Side-chain changes in a minibinder against QueH

The starting design is a helical minibinder of 74 residues, modelled with its first and third helices against epoxyqueuosine reductase QueH from Chloroflexota. All structures and outcomes here are predictions, with no binding measurements behind them.

Target sequence: MSILLHCCCGPCTAYVVGWLREHDHEITGFWYNPNIHPFTEHQKRLESMQALAKGMSLPLMIAEGYEMVDYFRVVVGHEGVRCPECYRLRLERTARVAGEKGFRVFSTTLLISPYQDQGLIREMGERAGRENGVEFYHQDFRHGFRESQRVSRELGLYHQRYCGCLYSEWERYGVTTQVQSSVVHGSRLANGKGTKGRRHKGTEARRLKAEPRT

Starting design: GIDEFIKKLAKAFKEKAPGLNDEEIDDFVKKQVKKYFKENGDDDDDSKKEIKRKMKRLIYMMRAFFYVLIAQNN

Predicted structure:
Amino acid sequence: MSILLHCCCGPCTAYVVGWLREHDHEITGFWYNPNIHPFTEHQKRLESMQALAKGMSLPLMIAEGYEMVDYFRVVVGHEGVRCPECYRLRLERTARVAGEKGFRVFSTTLLISPYQDQGLIREMGERAGRENGVEFYHQDFRHGFRESQRVSRELGLYHQRYCGCLYSEWERYGVTTQVQSSVVHGSRLANGKGTKGRRHKGTEARRLKAEPRT
Amino acid sequence: GIDEFIKKLAKAFKEKAPGLNDEEIDDFVKKQVKKYFKENGDDDDDSKKEIKRKMKRLIYMMRAFFYVLIAQNN
């Protein structure tokens, strides 16, 4: 069996798969990204990944279900430190699937990102591997990030400018810098009277319904 | 350098891509990347093995991105 590679973004996957194949590894991709919102964004990124997998002759496994609710359930109350939970969800699922499908080794395209915690991804990947009887393959792929992003931009491909979750989207486009002492500026965020015109009036009467369990 | 090559290759592909089949896309990418490495040749301090590895990786990546481009325009 080859390496089961968790794929979080199309352009990054192209570089990582190319590198691994040049180093005599066989790769099967695995798509599981419950952190990507809304569903239409998730579908757009998945479609891009499927096209890329076709172009690379990359076998691609896609997790059943979107599992967005599971993501939010583990992130609630931890929004400011959510990234470790997001790594854990994806690494644990990838390790479990690797064990169930007879892969001895797994890895992740998260290792290409200069915006992610390389050491924490390694630590969590190794733990998930031990818990599932598989090996986490650690390789620092950050040397390929610039090239993958440059080509994607030059082709006019959909450019992923944030990791995919609603919190990161807001941090990227809605707020530039916030200081804790900026409590005097909390009205731009807490009151829903920001310059974007967002208000709580449209959402305060609605609450997310807990997903029924059957 | 190589960043400028990638930009030129992407532009050339966009101009030619309508109507290329899978084999033509593969040939286009291989030809252009191989030409780049021949003309901009690595200095002698890279091994021939390493040069081939770098070239193969770029071919895979460019080919994959072209398929994504085609899918987005459909």

Binder helix 3 supplies most of the interface. Its Phe65 sits in a hydrophobic pocket lined by target Pro11, Ala14, Leu52, Val151, Leu155 and Leu157, while its Arg57 rests on target Tyr15 and Trp19. Helix 1 lies along target Val151, Glu154 and Leu155. Each round alters the parent sequence, meaning the best design so far.

Round 1 makes Y36F in binder helix 2, where the tyrosine has no lasting contact with the target. Computed binding is about the same, and the change is not kept. Phenylalanine also stays clear of the target, so the missing hydroxyl probably matters little to the interface.

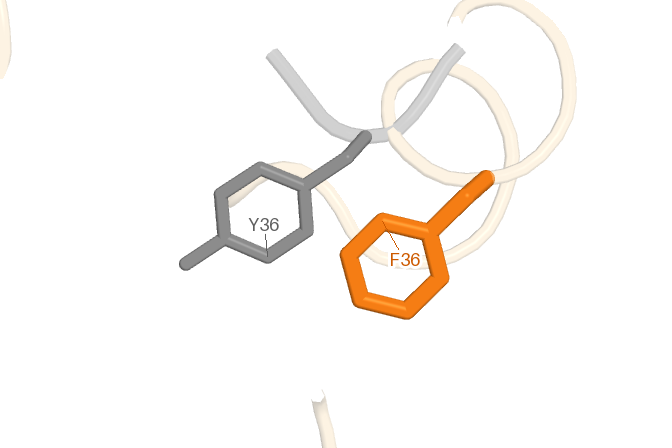
Y36F, with the old side chain gray and the new one orange; target residues, blue in close-ups, are too distant to appear here. Here and below, any dashes link polar atoms that lie close in one sampled model; a bond that most other predictions lack is treated as absent in the text.

Round 2 tries F65Y on the helix 3 ring that occupies the pocket between target Pro11, Leu52 and Leu155. The variant scores level with the parent sequence and is set aside. Its hydroxyl forms a hydrogen bond to the backbone of target Pro11, but contact with Leu52 goes, and the two effects may cancel.

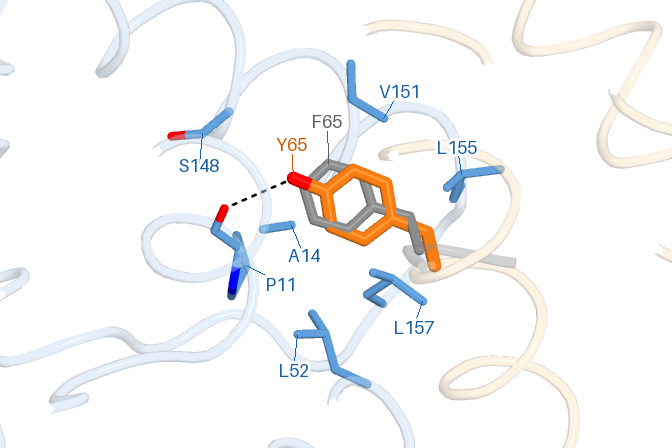
F65Y among target Pro11, Ala14, Leu52, Val151, Leu155 and Leu157.

Round 3 pairs E4G, off the interface in helix 1, with A64V, whose alanine in helix 3 meets target Leu52 and Met56. Predicted affinity hardly moves, and neither is kept. The valine retains only Met56, and binder Arg53 leaves target Glu22. A little extra bulk appears tolerable here.

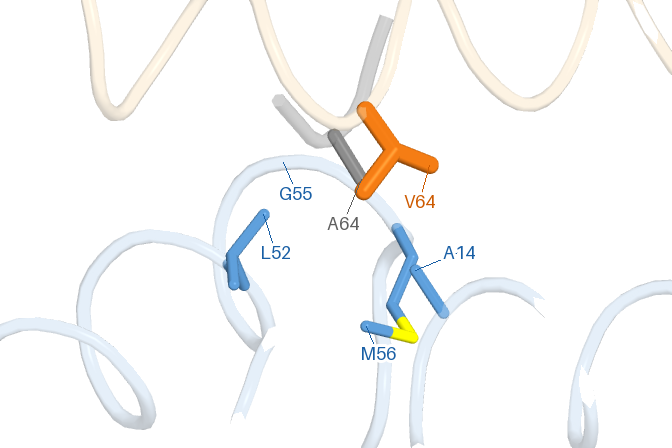
A64V beside target Ala14, Leu52, Gly55 and Met56.

Round 4 makes L58F in helix 3, where the leucine grazes target Glu147. It is expected neither to help nor to hurt, so the parent sequence stands. The ring finds no stable partner. Binder Arg57 reaches target Glu22, and binder Gln72 reaches target Gly156 and Tyr158, without evident benefit.

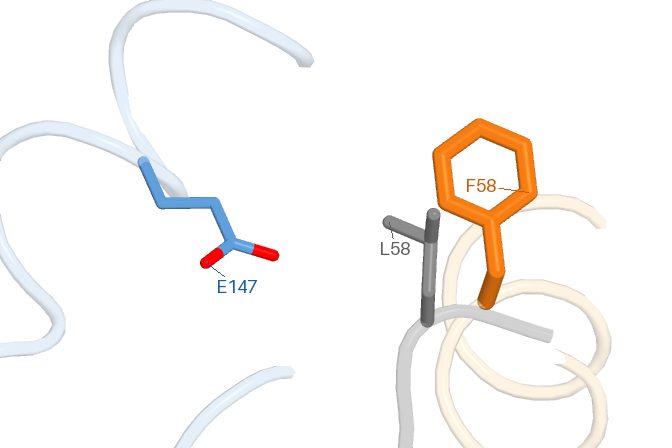
L58F near target Glu147.

Round 5 combines A10Y and R63P. Binder Ala10 in helix 1 rests on target Leu155, and binder Arg63 in helix 3 hydrogen-bonds to the backbone of target Gly55. The pair underperforms in silico and is dropped. The binder cannot be placed reliably, so new contacts are unknown. Proline may disrupt the main binding helix, or tyrosine may crowd the space beside Leu155.

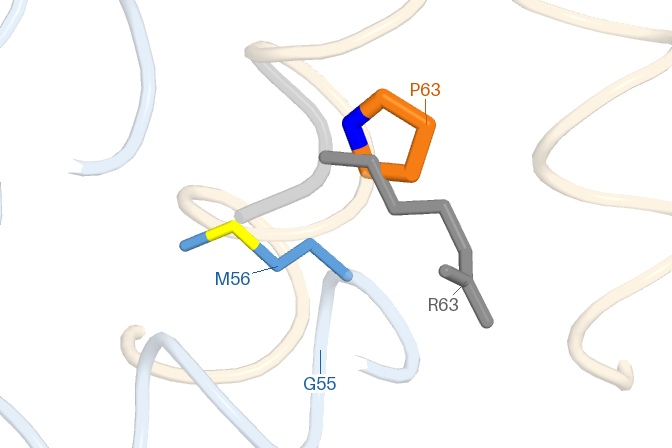
R63P with target Gly55 and Met56.

Round 6 makes Y60Q in helix 3, replacing a tyrosine that only brushes target Arg21 and Met56. Computed binding goes up sharply, and this becomes the parent sequence. The glutamine hydrogen-bonds to Arg21, suggesting that a flexible polar side chain suits this charged spot better than a loosely engaged ring. Binder Arg57 also gains target Glu22, and binder Gln72 the backbone of target Gly156, but both contacts appear in round 4 without a gain.

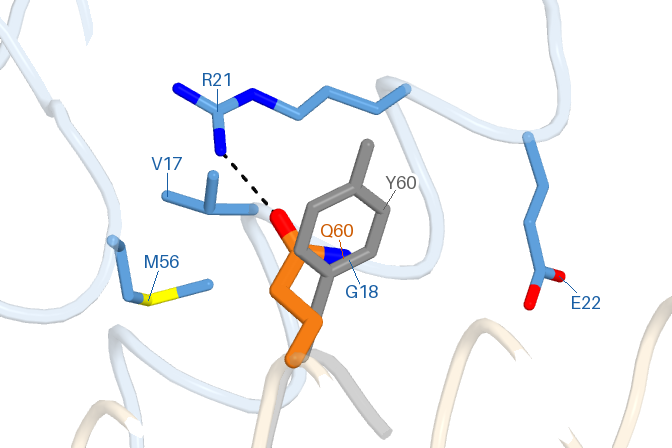
Y60Q with target Val17, Gly18, Arg21, Glu22 and Met56.

Round 7 brings E4A, away from the target, and V68I, where the helix 3 valine touches target Ser48, Ala51, Leu52 and Leu157. The result is roughly a tie with the parent sequence, which stays. The isoleucine trades target Ala51 for Gly10, apparently shifting the packing without improving it.

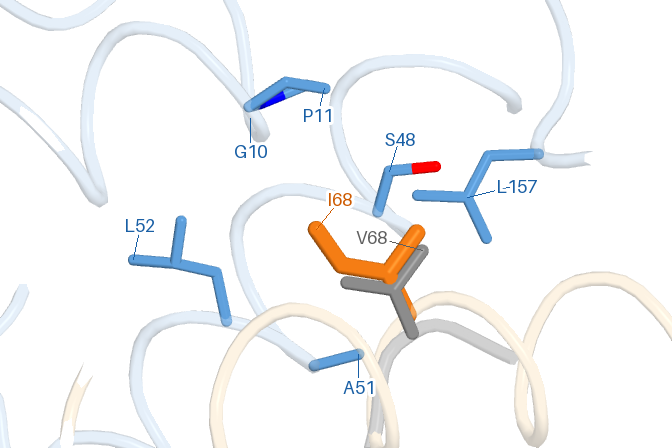
V68I amid target Gly10, Pro11, Ser48, Ala51, Leu52 and Leu157.

Round 8 tries V68I on that same valine alongside K14F, which replaces a helix 1 lysine hydrogen-bonded to the backbone of target Leu155. The pair is expected to reduce affinity and is discarded. Isoleucine keeps the valine's partners, while phenylalanine makes no sustained contact. The lost hydrogen bond, which a phenyl ring cannot supply, is the likelier cause, though K14F is not tested alone.

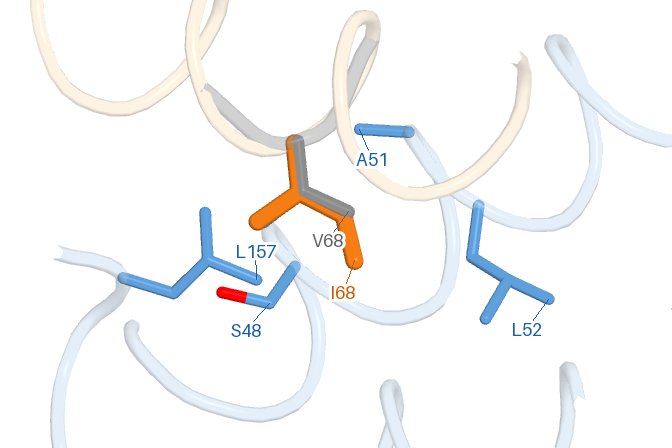
V68I against target Ser48, Ala51, Leu52 and Leu157.

Round 9 makes A10N and Y67I. The alanine touches target Leu155, and the helix 3 tyrosine lies over target Lys54 and Gly55. This variant scores far below the parent sequence and is dropped. The asparagine keeps Leu155 and bonds to the backbone of target Glu154, but the isoleucine shifts to target Ala51, and binder Gln72 loses its bond to target Gly156. Glycine leaves a flat surface that a ring may cover better than a branched side chain, although either change could be responsible.

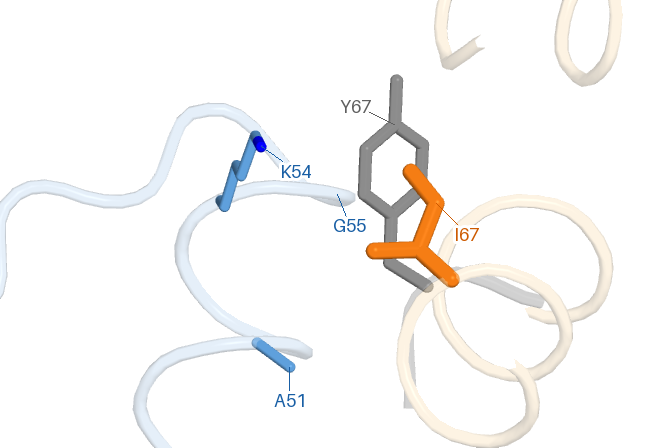
Y67I beside target Ala51, Lys54 and Gly55.

Round 10 introduces M61Y and F66Y in helix 3. The methionine lightly touches target Ala14, Glu147 and Val151, and the phenylalanine leans on target Leu155. Computed binding goes down, and neither is kept. Binder Tyr61 settles against target Ala14, Tyr15 and Glu147, but binder Tyr66 loses Leu155, and the bond from binder Gln72 to target Gly156 disappears. Those losses may outweigh the new packing.

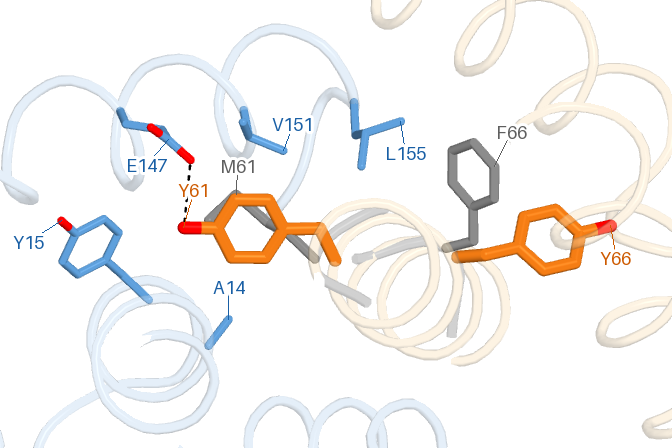
M61Y and F66Y with target Ala14, Tyr15, Glu147, Val151 and Leu155.

Round 11 changes the same loosely seated methionine alone, as M61L. Predicted affinity holds steady, and the parent sequence is retained. The leucine rests on target Ala14 and Glu147, so a hydrophobic side chain of similar size seems an adequate substitute.

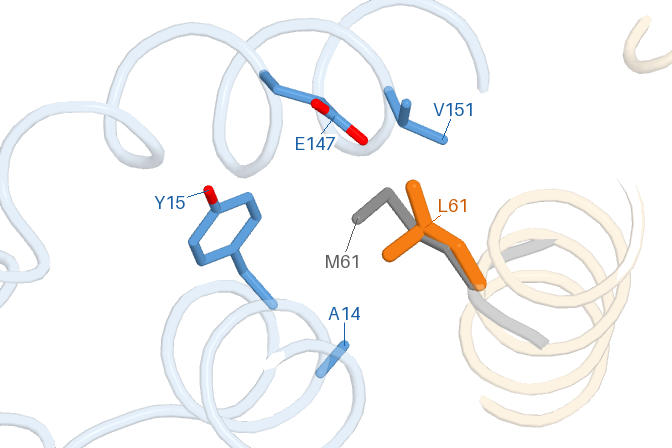
M61L near target Ala14, Tyr15, Glu147 and Val151.

Round 12 makes I6D in helix 1, where the isoleucine sits against target Val151. The change is expected to hurt and is not kept. Aspartate forms a salt bridge with target Arg150 but gives up Val151. A charge pair competing with water probably does not repay the lost hydrophobic contact.

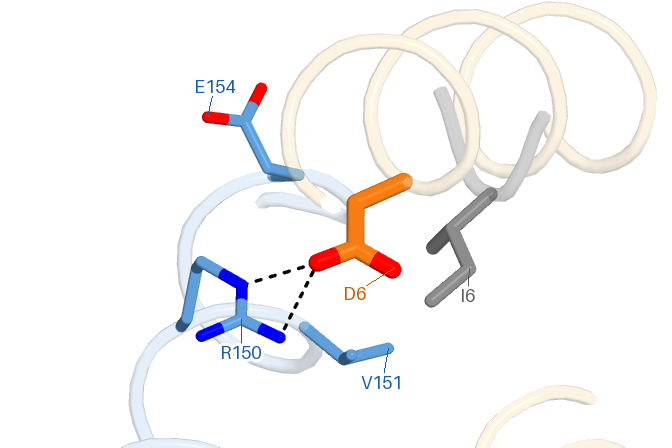
I6D with target Arg150, Val151 and Glu154.

Round 13 joins F65Y, in the pocket by target Pro11, with V68I, a helical turn away against target Ser48, Ala51, Leu52 and Leu157. Together they outperform the parent sequence in silico, and both are carried forward. The tyrosine bonds to the Pro11 backbone and releases Leu52, while the isoleucine keeps Leu52 and reaches target Gly10. Neither helps in earlier rounds, so they may complement each other, though the earlier F65Y test also lacks Y60Q.

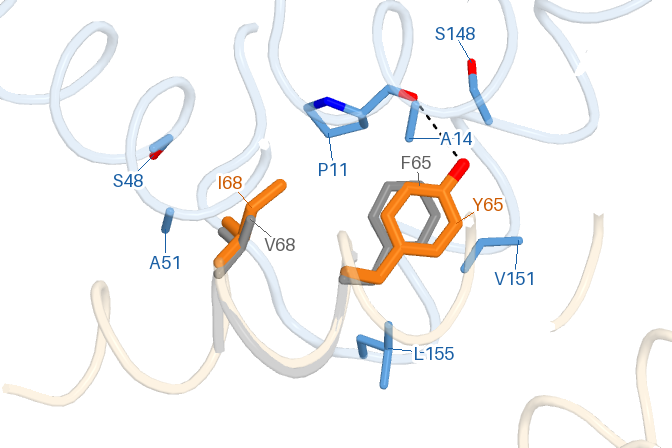
F65Y and V68I among target Pro11, Ala14, Ser48, Ala51, Val151 and Leu155.

Round 14 makes R57I and L69Y in helix 3. The arginine now touches target Gly18 and forms a salt bridge with Glu22, and the leucine meets target Leu157. The pair is expected to enhance affinity and joins the parent sequence. The isoleucine lies against target Tyr15, Gly18, Trp19 and Glu22, while the tyrosine keeps Leu157. Binder Arg53 gains target His23 and a bond to the Glu22 backbone, though binder Asp22 loses a salt bridge to target Lys54. Hydrophobic cover for the aromatic patch is a plausible reason, but the two changes are not separated.

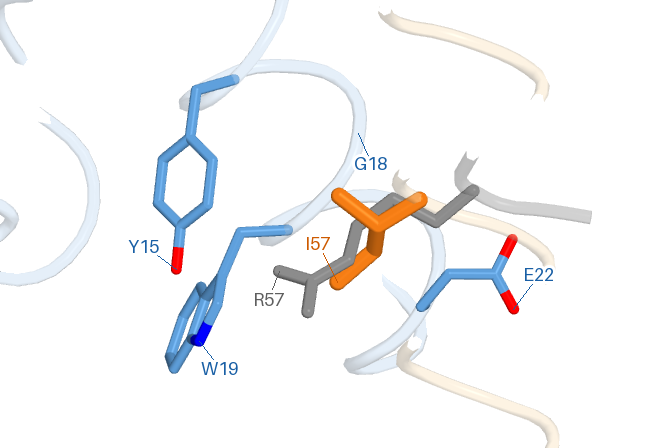
R57I against target Tyr15, Gly18, Trp19 and Glu22.

Round 15 tries K7H in helix 1, where the lysine runs along target Glu154. It scores below the parent sequence and is dropped. Histidine hydrogen-bonds to Glu154, but binder Ile6 leaves target Val151, and binder Gln72 loses target Ser48 and Leu157. These losses may contribute, and a mostly neutral histidine probably complements glutamate less well than lysine does.

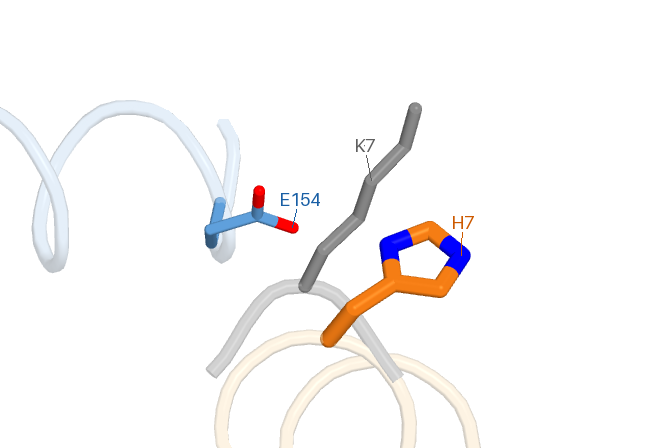
K7H beside target Glu154.

Round 16 pairs K52E, at a helix 3 position without lasting target contact, with I57A, at the isoleucine covering target Tyr15 and Trp19. Computed binding goes down, so the parent sequence stays. Alanine only skims target Gly18 and Glu22, and binder Gln60 loses a hydrogen bond to Glu22. Uncovering the aromatic patch is a likely cost, though the charge reversal may also matter.

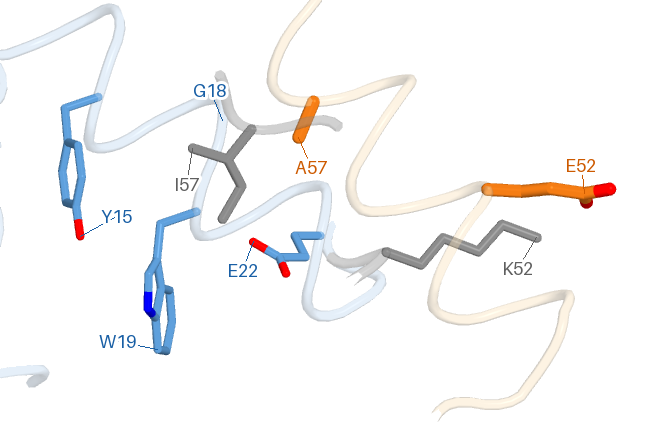
I57A and K52E with target Tyr15, Gly18, Trp19 and Glu22.

Round 17 makes K56R and Y67G in helix 3. The lysine touches target Glu22, and the tyrosine covers target Lys54 and Gly55. The pair is expected to reduce affinity greatly and is discarded. Arginine adds a salt bridge to Glu22, but glycine scarcely reaches target Ala51, and binder Arg63 loses its bond to Gly55. As in round 9, a large drop accompanies removal of this ring, which suggests that it matters. Glycine may also loosen the helix.

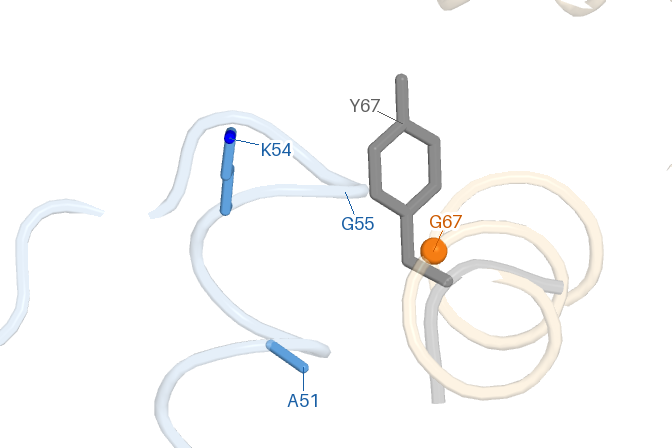
Y67G near target Ala51, Lys54 and Gly55.

Round 18 combines M61V and A64L. The methionine now contacts target Ala14, Tyr15 and Glu147, and the alanine fits against target Leu52 and Met56. The variant underperforms by a wide margin in silico and is dropped. No dependable bound arrangement emerges, so contacts cannot explain the result. Leucine may be too large where valine is tolerated, or the shorter, branched valine may serve poorly at position 61.

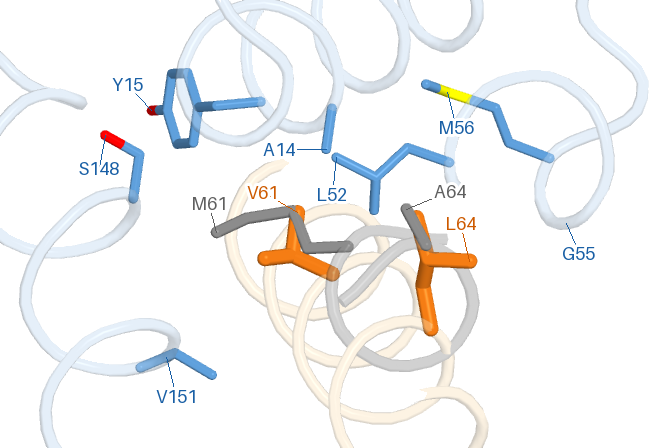
M61V and A64L with target Ala14, Tyr15, Leu52, Gly55, Met56 and Val151.

The best design is the parent sequence from round 14, carrying R57I, Y60Q, F65Y, V68I and L69Y. It scores far above the starting design, and its interface is predicted with confidence.

Final design: GIDEFIKKLAKAFKEKAPGLNDEEIDDFVKKQVKKYFKENGDDDDDSKKEIKRKMKILIQMMRAYFYIYIAQNN

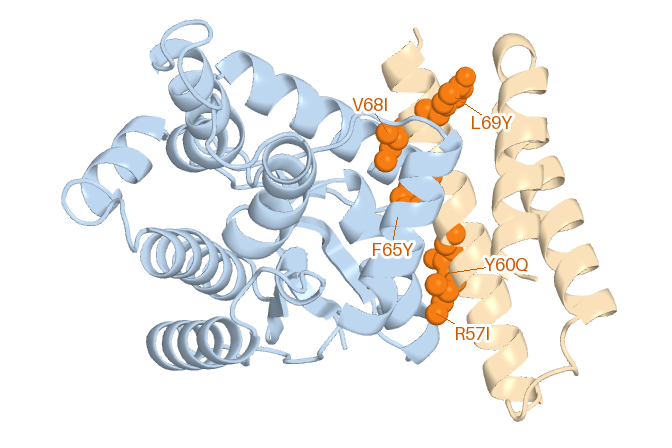
The final complex, with the target pale blue, the binder pale orange and the side chains that differ from the start as orange spheres.

Against this target, the predictions favor a largely hydrophobic face on binder helix 3, with polar groups placed where they have partners. The clearest single preference is glutamine at binder position 60, bonding to target Arg21 and Glu22. Binder Tyr65 and Ile68 are favored together, with the ring in the pocket and its hydroxyl on the target Pro11 backbone. Binder Ile57 and Tyr69 are also favored as a pair, the first covering target Tyr15 and Trp19 and the second meeting Leu157. Less directly, the results support a ring at binder position 67 over target Gly55, a small residue at 64, methionine or leucine at 61, and phenylalanine at 66.

On helix 1, the predictions favor a hydrophobic residue at position 6 against target Val151, and lysines at 7 and 14 near target Glu154 and Leu155. They argue against trading established packing for an isolated salt bridge or hydrogen bond. On the evidence of paired changes only, they also discourage proline or glycine within helix 3 and large side chains in place of binder Ala10 or Ala64.